User: My target is a DUF4767 domain-containing protein from Clostridia, possibly just one domain of it. The site is a mostly helical surface, and the binder is a nanobody.

Target: MSKYEKKVYGKFSSIVNYLHEAVMSGSASSSYEDGSDYQDGDYQMALRVYERYSWTGANRVSLTLVVAGSHQEYWVTAITSGGSQGMFMKVNTLGESSFLETIVKAIDQL

Starting nanobody: DVQLQASGGGSVQAGGSLRLSCVASQNISSLLLIGWYRQVPGSQRERVALILGILILYAGSVEGRFTISRDNAKNSIYLQMNNLKPEDSAVYYCRAISDSSYWGQGTQVTVSS

Folding the sequences together gives this model.
């Protein structure tokens, strides 16, 4: 299980949409599973859960994203779990990136 | 507000090539995301190739065959599509994310077998 967190700035909906597109890009093995949205005044929270499947379908890696905050200042938390370490961490000679590595790079650009 | 104008679609035989262009009304280096999506009638739009800052991401079905590129001086992105297959036939859209999500008009790509 791995976690990455960063405070980011910008419009809530743009941050959430940008991160969603980053997760859903690349191989067809990624799927959006479920999520929740919450708003109380200027406070907003978006929860998004995704899965990426091994090539055999026997191992799954989940990613949970949370974007939460107010006033154009939000915490982004990404947590991954599941799958064998070898299947999740493998990089083949064709330059595939890990699920977490791709989203960390996308978060870092915010 | 970002306006996007896509062009370069057309008809081609399988194995052929096409190059799509999309011109943005703003400096593309300031966008969170700019890239290409496609849609077959009756289906949702699917991601093809995206530029997210320094990241370039491709759908698995097009990786190795399609190349996205940008020219910041012309506020343009391009999609070079090589070794086209009938499955690539779709309306291709460009999209940008900045303060909101913006879509261009589609350009039709038809690949005959």
């Amino acid at each position: 299980m791995s976690k990455y967190e960063k405070k980011v700035y910008g419009k809530f909906s743009s941050i959430v949409n940008y991160l969603h597109e980053a997760v859903m890009s690349g191989s067809a093995s990624s799927s959006y599973e479920d999520g929740s949205d919450y708003q109380d005044g200027d406070y907003q929270m978006a929860l998004r859960v995704y899965e990426r499947y091994s090539w055999t379908g026997a191992n799954r890696v989940s990613l949970t994203l949370v974007v939460a905050g107010s006033h154009q200042e939000y915490w982004v938390t990404a947590i991954t779990s599941g799958g064998s370490q070898g299947m999740f961490m493998k990089v083949n000679t064709l330059g595939e990136s890990s699920f977490l590595e791709t989203i960390v790079k996308a978060i870092d650009q915010l | 507000d970002v306006q996007l104008q896509a062009s370069g679609g057309g008809s081609v035989q399988a194995g052929g090539s096409l190059r799509l262009s999309c011109v943005a009304s703003q400096n593309i280096s300031s966008l969170l995301l700019i890239g290409w999506y496609r849609q077959v009638p009756g289906s949702q739009r699917e991601r093809v190739a995206l530029i997210l800052g320094i990241l370039i991401l491709y759908a698995g079905s097009v990786e190795g065959r399609f190349t996205i590129s940008r020219d910041n001086a012309k506020n343009s992105i391009y999609l070079q599509m090589n070794n086209l297959k009938p499955e690539d036939s779709a309306v291709y859209y460009c999209r940008a994310i900045s303060d909101s999500s913006y879509w261009g008009q589609g350009t039709q790509v038809t690949v005959s077998s």

How do they meet?

Model: With each chain numbered sequentially, the nanobody's Arg47 and Arg95 form salt bridges with target Glu21, and its Tyr37 adds a hydrogen bond. Leucines in its CDR1 and CDR2 loops cover the target's helices, while CDR3 lies near target Ser14. All structures and outcomes here are computed, so each verdict reflects a prediction rather than an experiment. Each variant is compared with the parent, the best design so far.

User: What does changing nanobody Leu50 to Tyr do?

Model: Predicted binding is far weaker. Leu50, in CDR2, only grazes target Glu21 and Ser25, yet the variant has no reliable placement. There may be too little room for a ring.

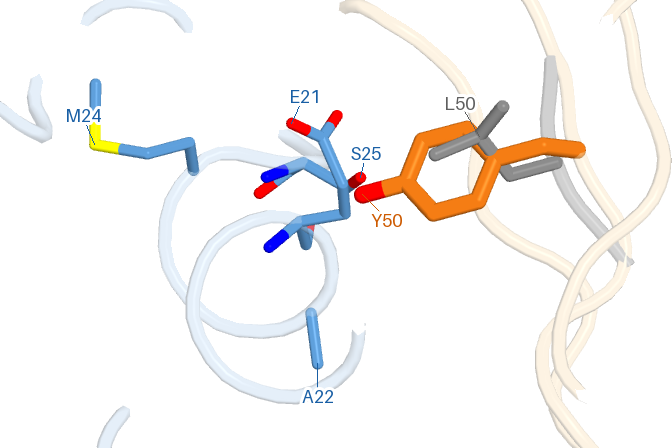
Leu50 to Tyr is overlaid on the parent's pose near target Glu21 and Ser25, with the old side chain gray, the new orange and target residues blue. Here and below, any dashes link polar atoms that lie close in one sampled model; only those that persist from model to model count as bonds in the text.

User: What about Leu32 to Asn, Leu55 to Tyr and Ile97 to Ala?

Model: This is a much poorer predicted binder. In the parent, Leu32 rests against target Ser14 and Tyr18, Leu55 against target Lys105 and Ala106, and Ile97 against target Ser14 and Asn17. Disturbed packing in all three loops may explain why no dependable pose emerges.

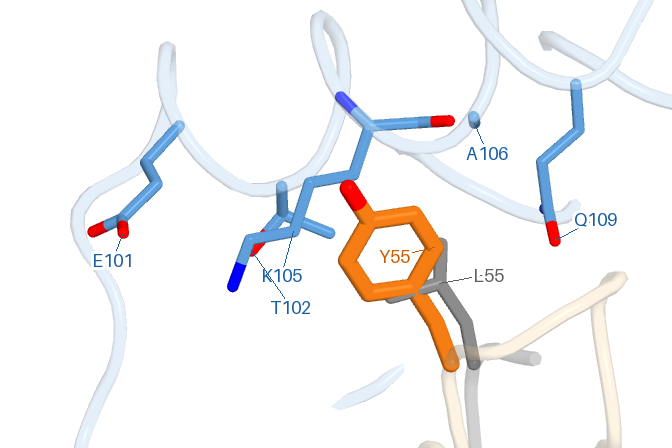
Leu55 to Tyr is overlaid on the parent's pose near target Lys105 and Ala106.

User: And Leu33 to Trp, Leu52 to Ser and Leu55 to Gly?

Model: The modelled interface deteriorates sharply, leaving the pose uncertain. The parent's Leu33 touches target Glu21, and its Leu52 covers target Tyr18 and Ala22. Tryptophan may crowd the site while serine and glycine remove nonpolar surface, but their effects cannot be separated.

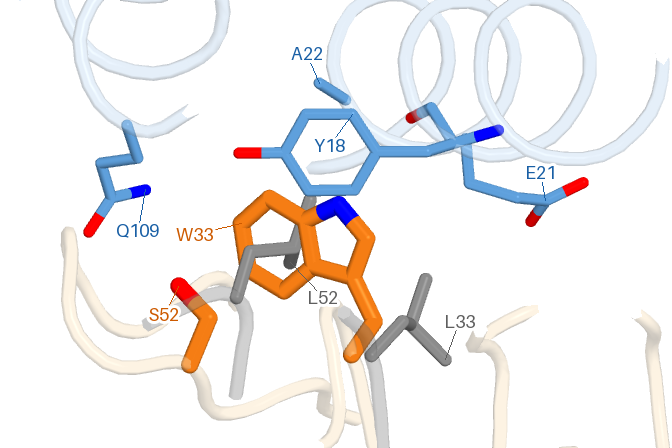
Leu33 to Trp and Leu52 to Ser are superimposed near target Tyr18, Glu21 and Ala22.

User: How does Leu57 to Lys fare?

Model: Predicted binding is stronger, and this becomes the parent. The CDR2 leucine lies against target Ser25 and Thr102. Lysine keeps the Ser25 contact and hydrogen-bonds to the backbone of target Ala22, so its long, amine-tipped chain plausibly supplies both packing and polarity. Nanobody Tyr58 also gains a backbone hydrogen bond with target Ser27, and nanobody Arg95 now packs against target Glu21.

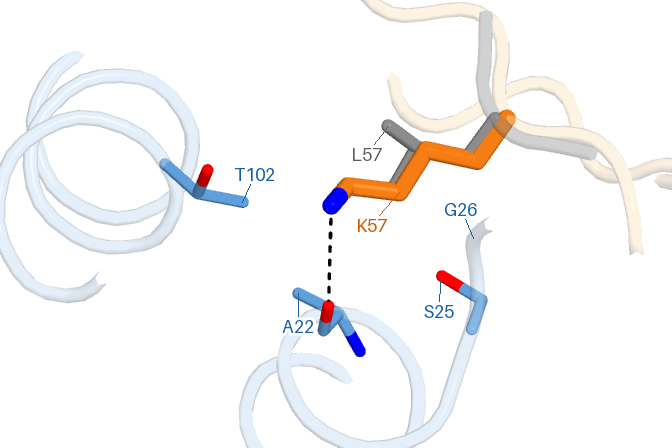
Leu57 to Lys is shown with target Ala22, Ser25 and Thr102.

User: What about Leu32 to Ile with Ile97 to Lys?

Model: The variant is a far poorer predicted binder and cannot be placed with confidence. The parent's Leu32 meets target Ser14, Tyr18 and Leu110. Different branching could spoil that fit, or lysine's charge could be unwelcome beside target Ser14 and Asn17.

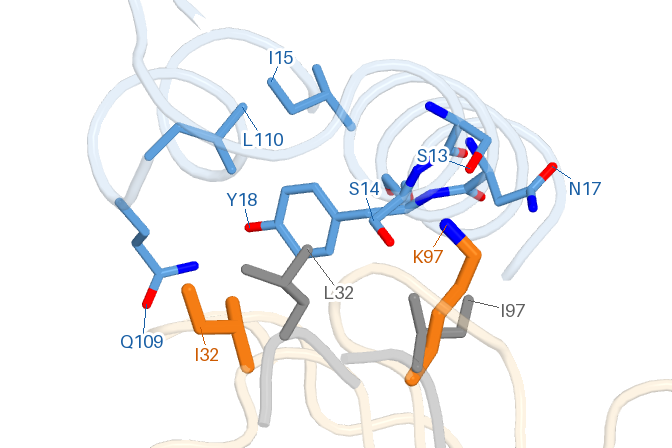
Leu32 to Ile and Ile97 to Lys are superimposed near target Ser14, Asn17 and Tyr18.

User: And Leu32 to Arg, Tyr58 to Trp and Asp99 to Asn?

Model: Predicted binding is much weaker, with no trustworthy pose. The parent's Tyr58 and Asp99 make backbone hydrogen bonds to target Ser27 and Ser14, respectively. Placing a charge in Leu32's largely nonpolar niche is one possible cause, though nothing isolates it.

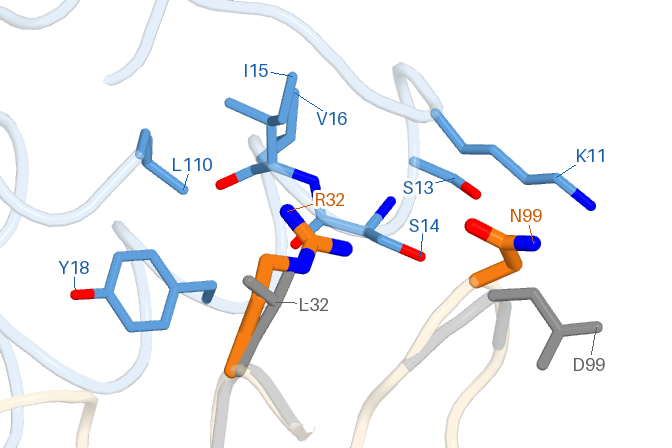
Leu32 to Arg and Asp99 to Asn are overlaid near target Lys11, Ser14 and Tyr18.

User: What does Leu55 to Ser do?

Model: The modelled interface deteriorates. Leucine covers target Lys105 and Ala106, whereas the small serine merely brushes target Gln109. Backbone hydrogen bonds from nanobody Leu52 to target Gln109 and nanobody Tyr58 to target Ser27 also disappear, suggesting that Leu55 helps seat CDR2.

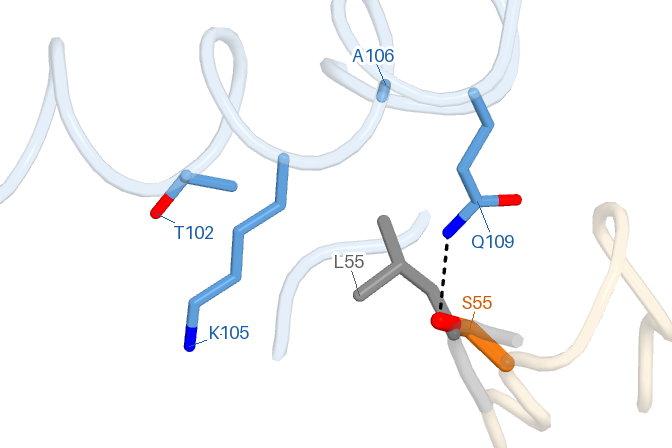
Leu55 to Ser is shown with target Lys105, Ala106 and Gln109.

User: What about Gly53 to Arg with Ile54 to Arg?

Model: This is a better predicted binder, and both CDR2 substitutions carry forward. Glycine hardly reaches target Gln109, while Arg53 packs against it, and position 54 keeps its backbone hydrogen bond to that residue. The added side-chain contact may help, but neither substitution is tested alone.

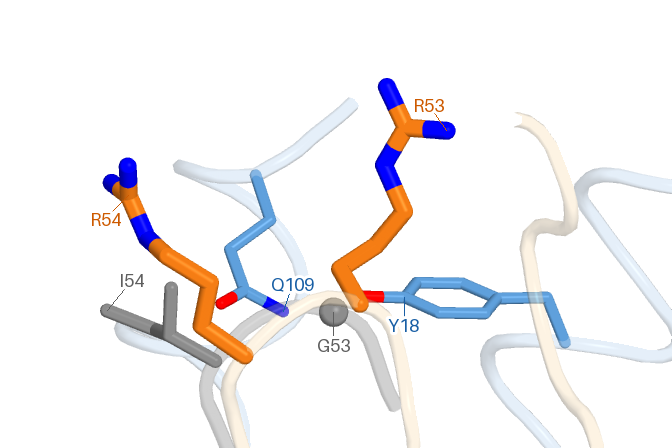
Gly53 to Arg and Ile54 to Arg are shown with target Tyr18 and Gln109.

User: And Arg53 to Thr, Leu55 to Arg and Asp99 to Pro?

Model: Predicted binding is far weaker, and the placement is unresolved. Two substitutions replace side chains resting on target Gln109. Proline, rigid and lacking an amide hydrogen, could also disrupt the backbone bond to target Ser14.

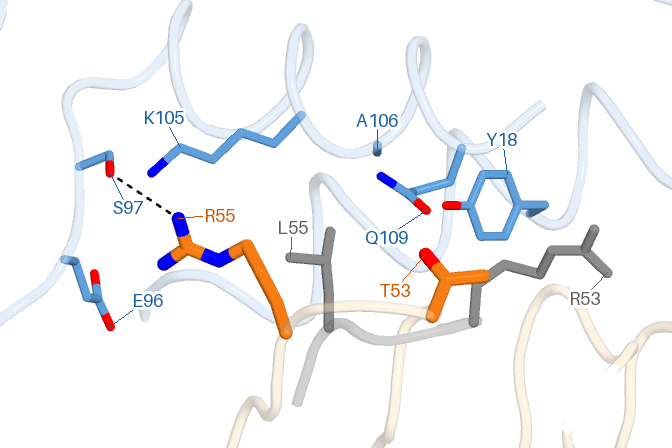
Leu55 to Arg and Arg53 to Thr are shown with target Lys105, Ala106 and Gln109.

User: How does Leu55 to Phe fare?

Model: It gives a poorer predicted binder. The ring keeps leucine's contacts with target Lys105 and Gln109 but loses Ala106. Nanobody Leu52 and Arg54 lose their backbone bonds to target Gln109, which a new one from nanobody Ser100 to target Ser14 apparently cannot offset.

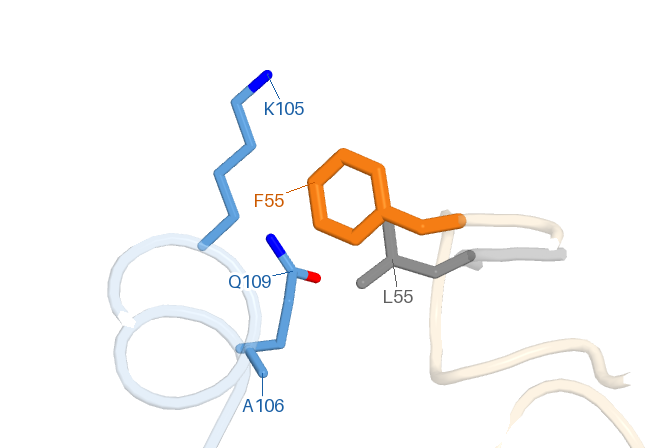
Leu55 to Phe is shown with target Lys105, Ala106 and Gln109.

User: What about Leu52 to Arg?

Model: The modelled interface deteriorates severely, and no convincing pose remains. Leucine sits against target Tyr18, Glu21 and Ala22. Despite the nearby glutamate, this spot probably needs a compact nonpolar side chain.

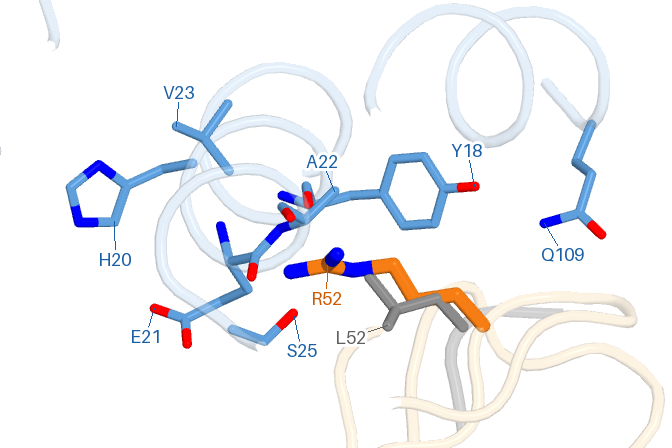
Leu52 to Arg is overlaid near target Tyr18, Glu21 and Ala22.

User: And Asp99 to Tyr?

Model: Predicted binding is much weaker, without a reliable pose. Asp99's contact is a backbone hydrogen bond to target Ser14, which tyrosine could in principle keep, so the contacts do not explain this result.

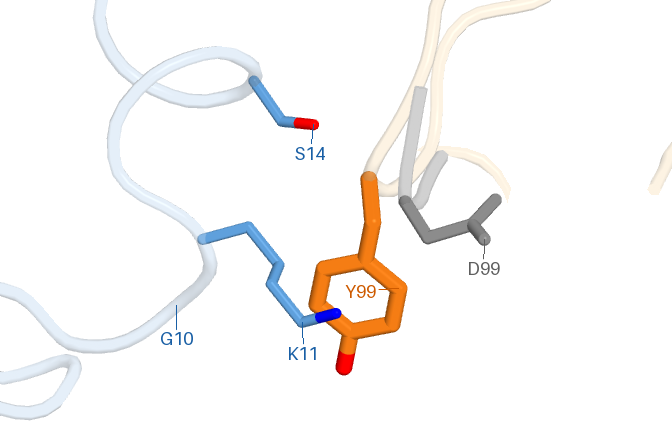
Asp99 to Tyr is overlaid near target Lys11 and Ser14.

User: What does Leu55 to Arg do alone?

Model: Predicted binding is weaker. Like phenylalanine, arginine retains target Lys105 and Gln109 but misses Ala106. Nanobody Leu52, Arg54 and Tyr58 all lose backbone bonds to the target, again suggesting that leucine's shape positions the loop.

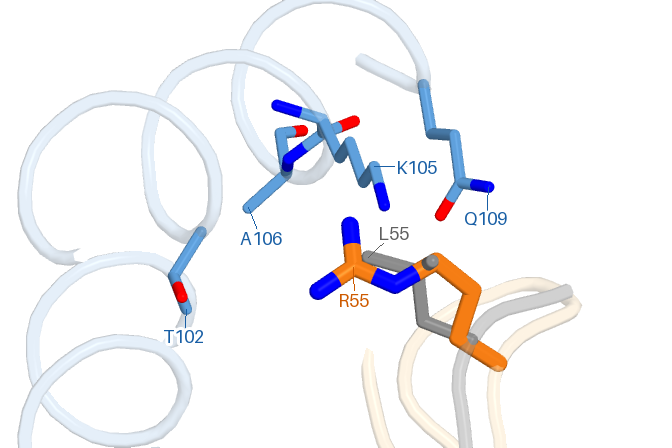
Leu55 to Arg is shown with target Lys105, Ala106 and Gln109.

User: What about Leu31 to Phe, Ser98 to Ala and Ser101 to Asp?

Model: The modelled interface improves, and all three join the parent. Nanobody position 31 has no stable target contact before or after, Ala98 keeps serine's backbone bond to target Ser14, and Asp101 newly grazes target Asn17. Nanobody Tyr58 even loses its bond to target Ser27, so the contacts leave the gain unexplained.

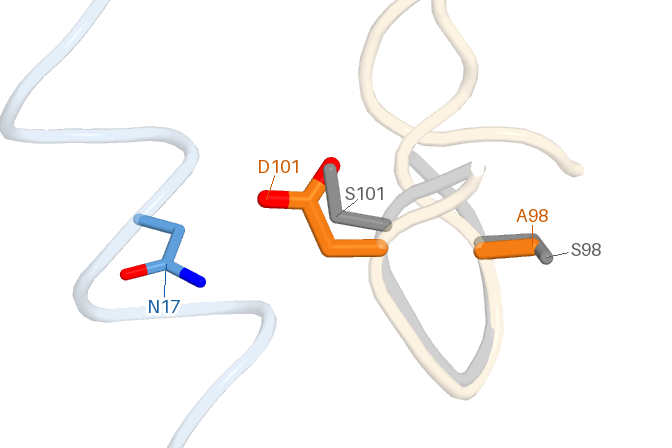
Ser98 to Ala and Ser101 to Asp are shown with target Asn17.

User: And Leu33 to Tyr with Asp101 to Pro?

Model: The result is a far poorer predicted binder with no settled placement. Tyrosine may crowd target Glu21, where leucine packs, or proline may distort CDR3 near target Asn17.

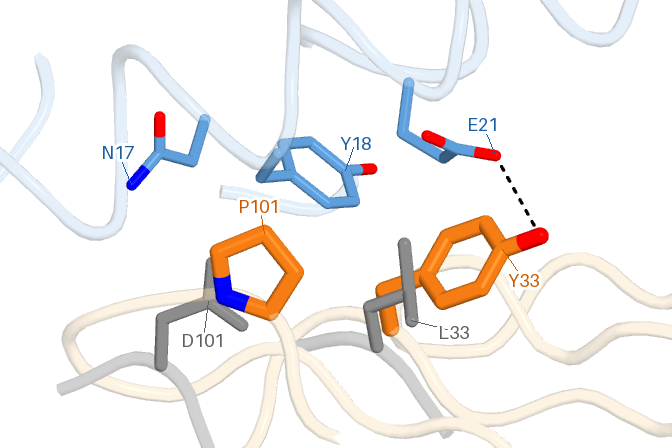
Leu33 to Tyr and Asp101 to Pro are overlaid near target Asn17, Tyr18 and Glu21.

User: How do Leu50 to Trp and Leu55 to Phe fare?

Model: Predicted binding is far weaker. Tryptophan presses on target Ser25, which leucine only skims, while nanobody Arg47 loses its packing on target Met24 and Ser25. Phe55 again misses target Ala106, and nanobody Leu52 loses its bond to target Gln109. Phe55 alone costs less in an earlier parent, so bulk at position 50 probably adds to the damage.

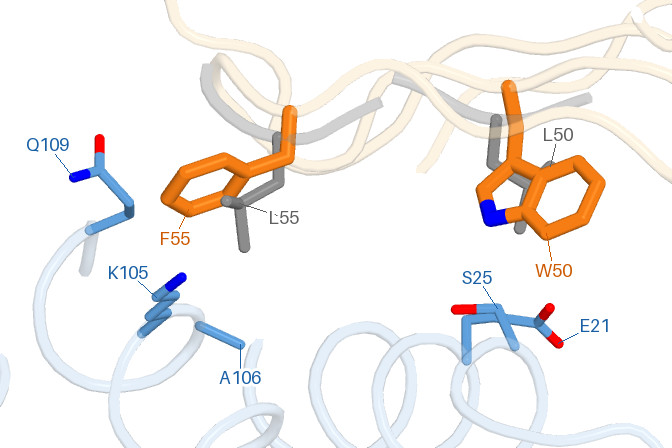
Leu55 to Phe and Leu50 to Trp are shown with target Ser25, Lys105 and Gln109.

User: Which design is best overall?

Model: The best combines Leu31 to Phe, Gly53 to Arg, Ile54 to Arg, Leu57 to Lys, Ser98 to Ala and Ser101 to Asp. It is a far better predicted binder than the start, with a confidently modelled interface.

Its sequence is: DVQLQASGGGSVQAGGSLRLSCVASQNISSFLLIGWYRQVPGSQRERVALILRRLIKYAGSVEGRFTISRDNAKNSIYLQMNNLKPEDSAVYYCRAIADSDYWGQGTQVTVSS

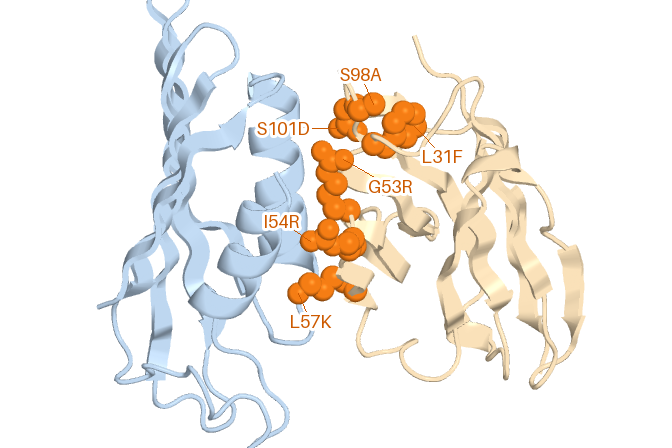
The whole final complex shows the target in pale blue, the nanobody in pale orange and the substituted side chains as orange spheres.

User: What does this target want from a binder?

Model: The predictions favor positive and hydrogen-bonding partners around target Glu21, supplied by nanobody Arg47, Arg95 and Tyr37, though no variant tests these. They also favor aliphatic packing: the binder's Leu32 and Leu52 on target Tyr18, its Leu33 on target Glu21, its Leu55 on target Ala106, and its Ile97 on target Ser14 and Asn17. Backbone hydrogen bonds tie CDR2 to target Gln109 and CDR3 to target Ser14.

Long basic side chains are favored at binder position 57 and, as a pair, at 53 and 54. The predictions argue against arginine at 52, aromatic rings at 50, tyrosine at 99, and serine, phenylalanine or arginine at 55. Replacing the binder's Leu32, Leu33 or Ile97, or putting proline in CDR3, also looks risky, although that evidence comes only from combined substitutions.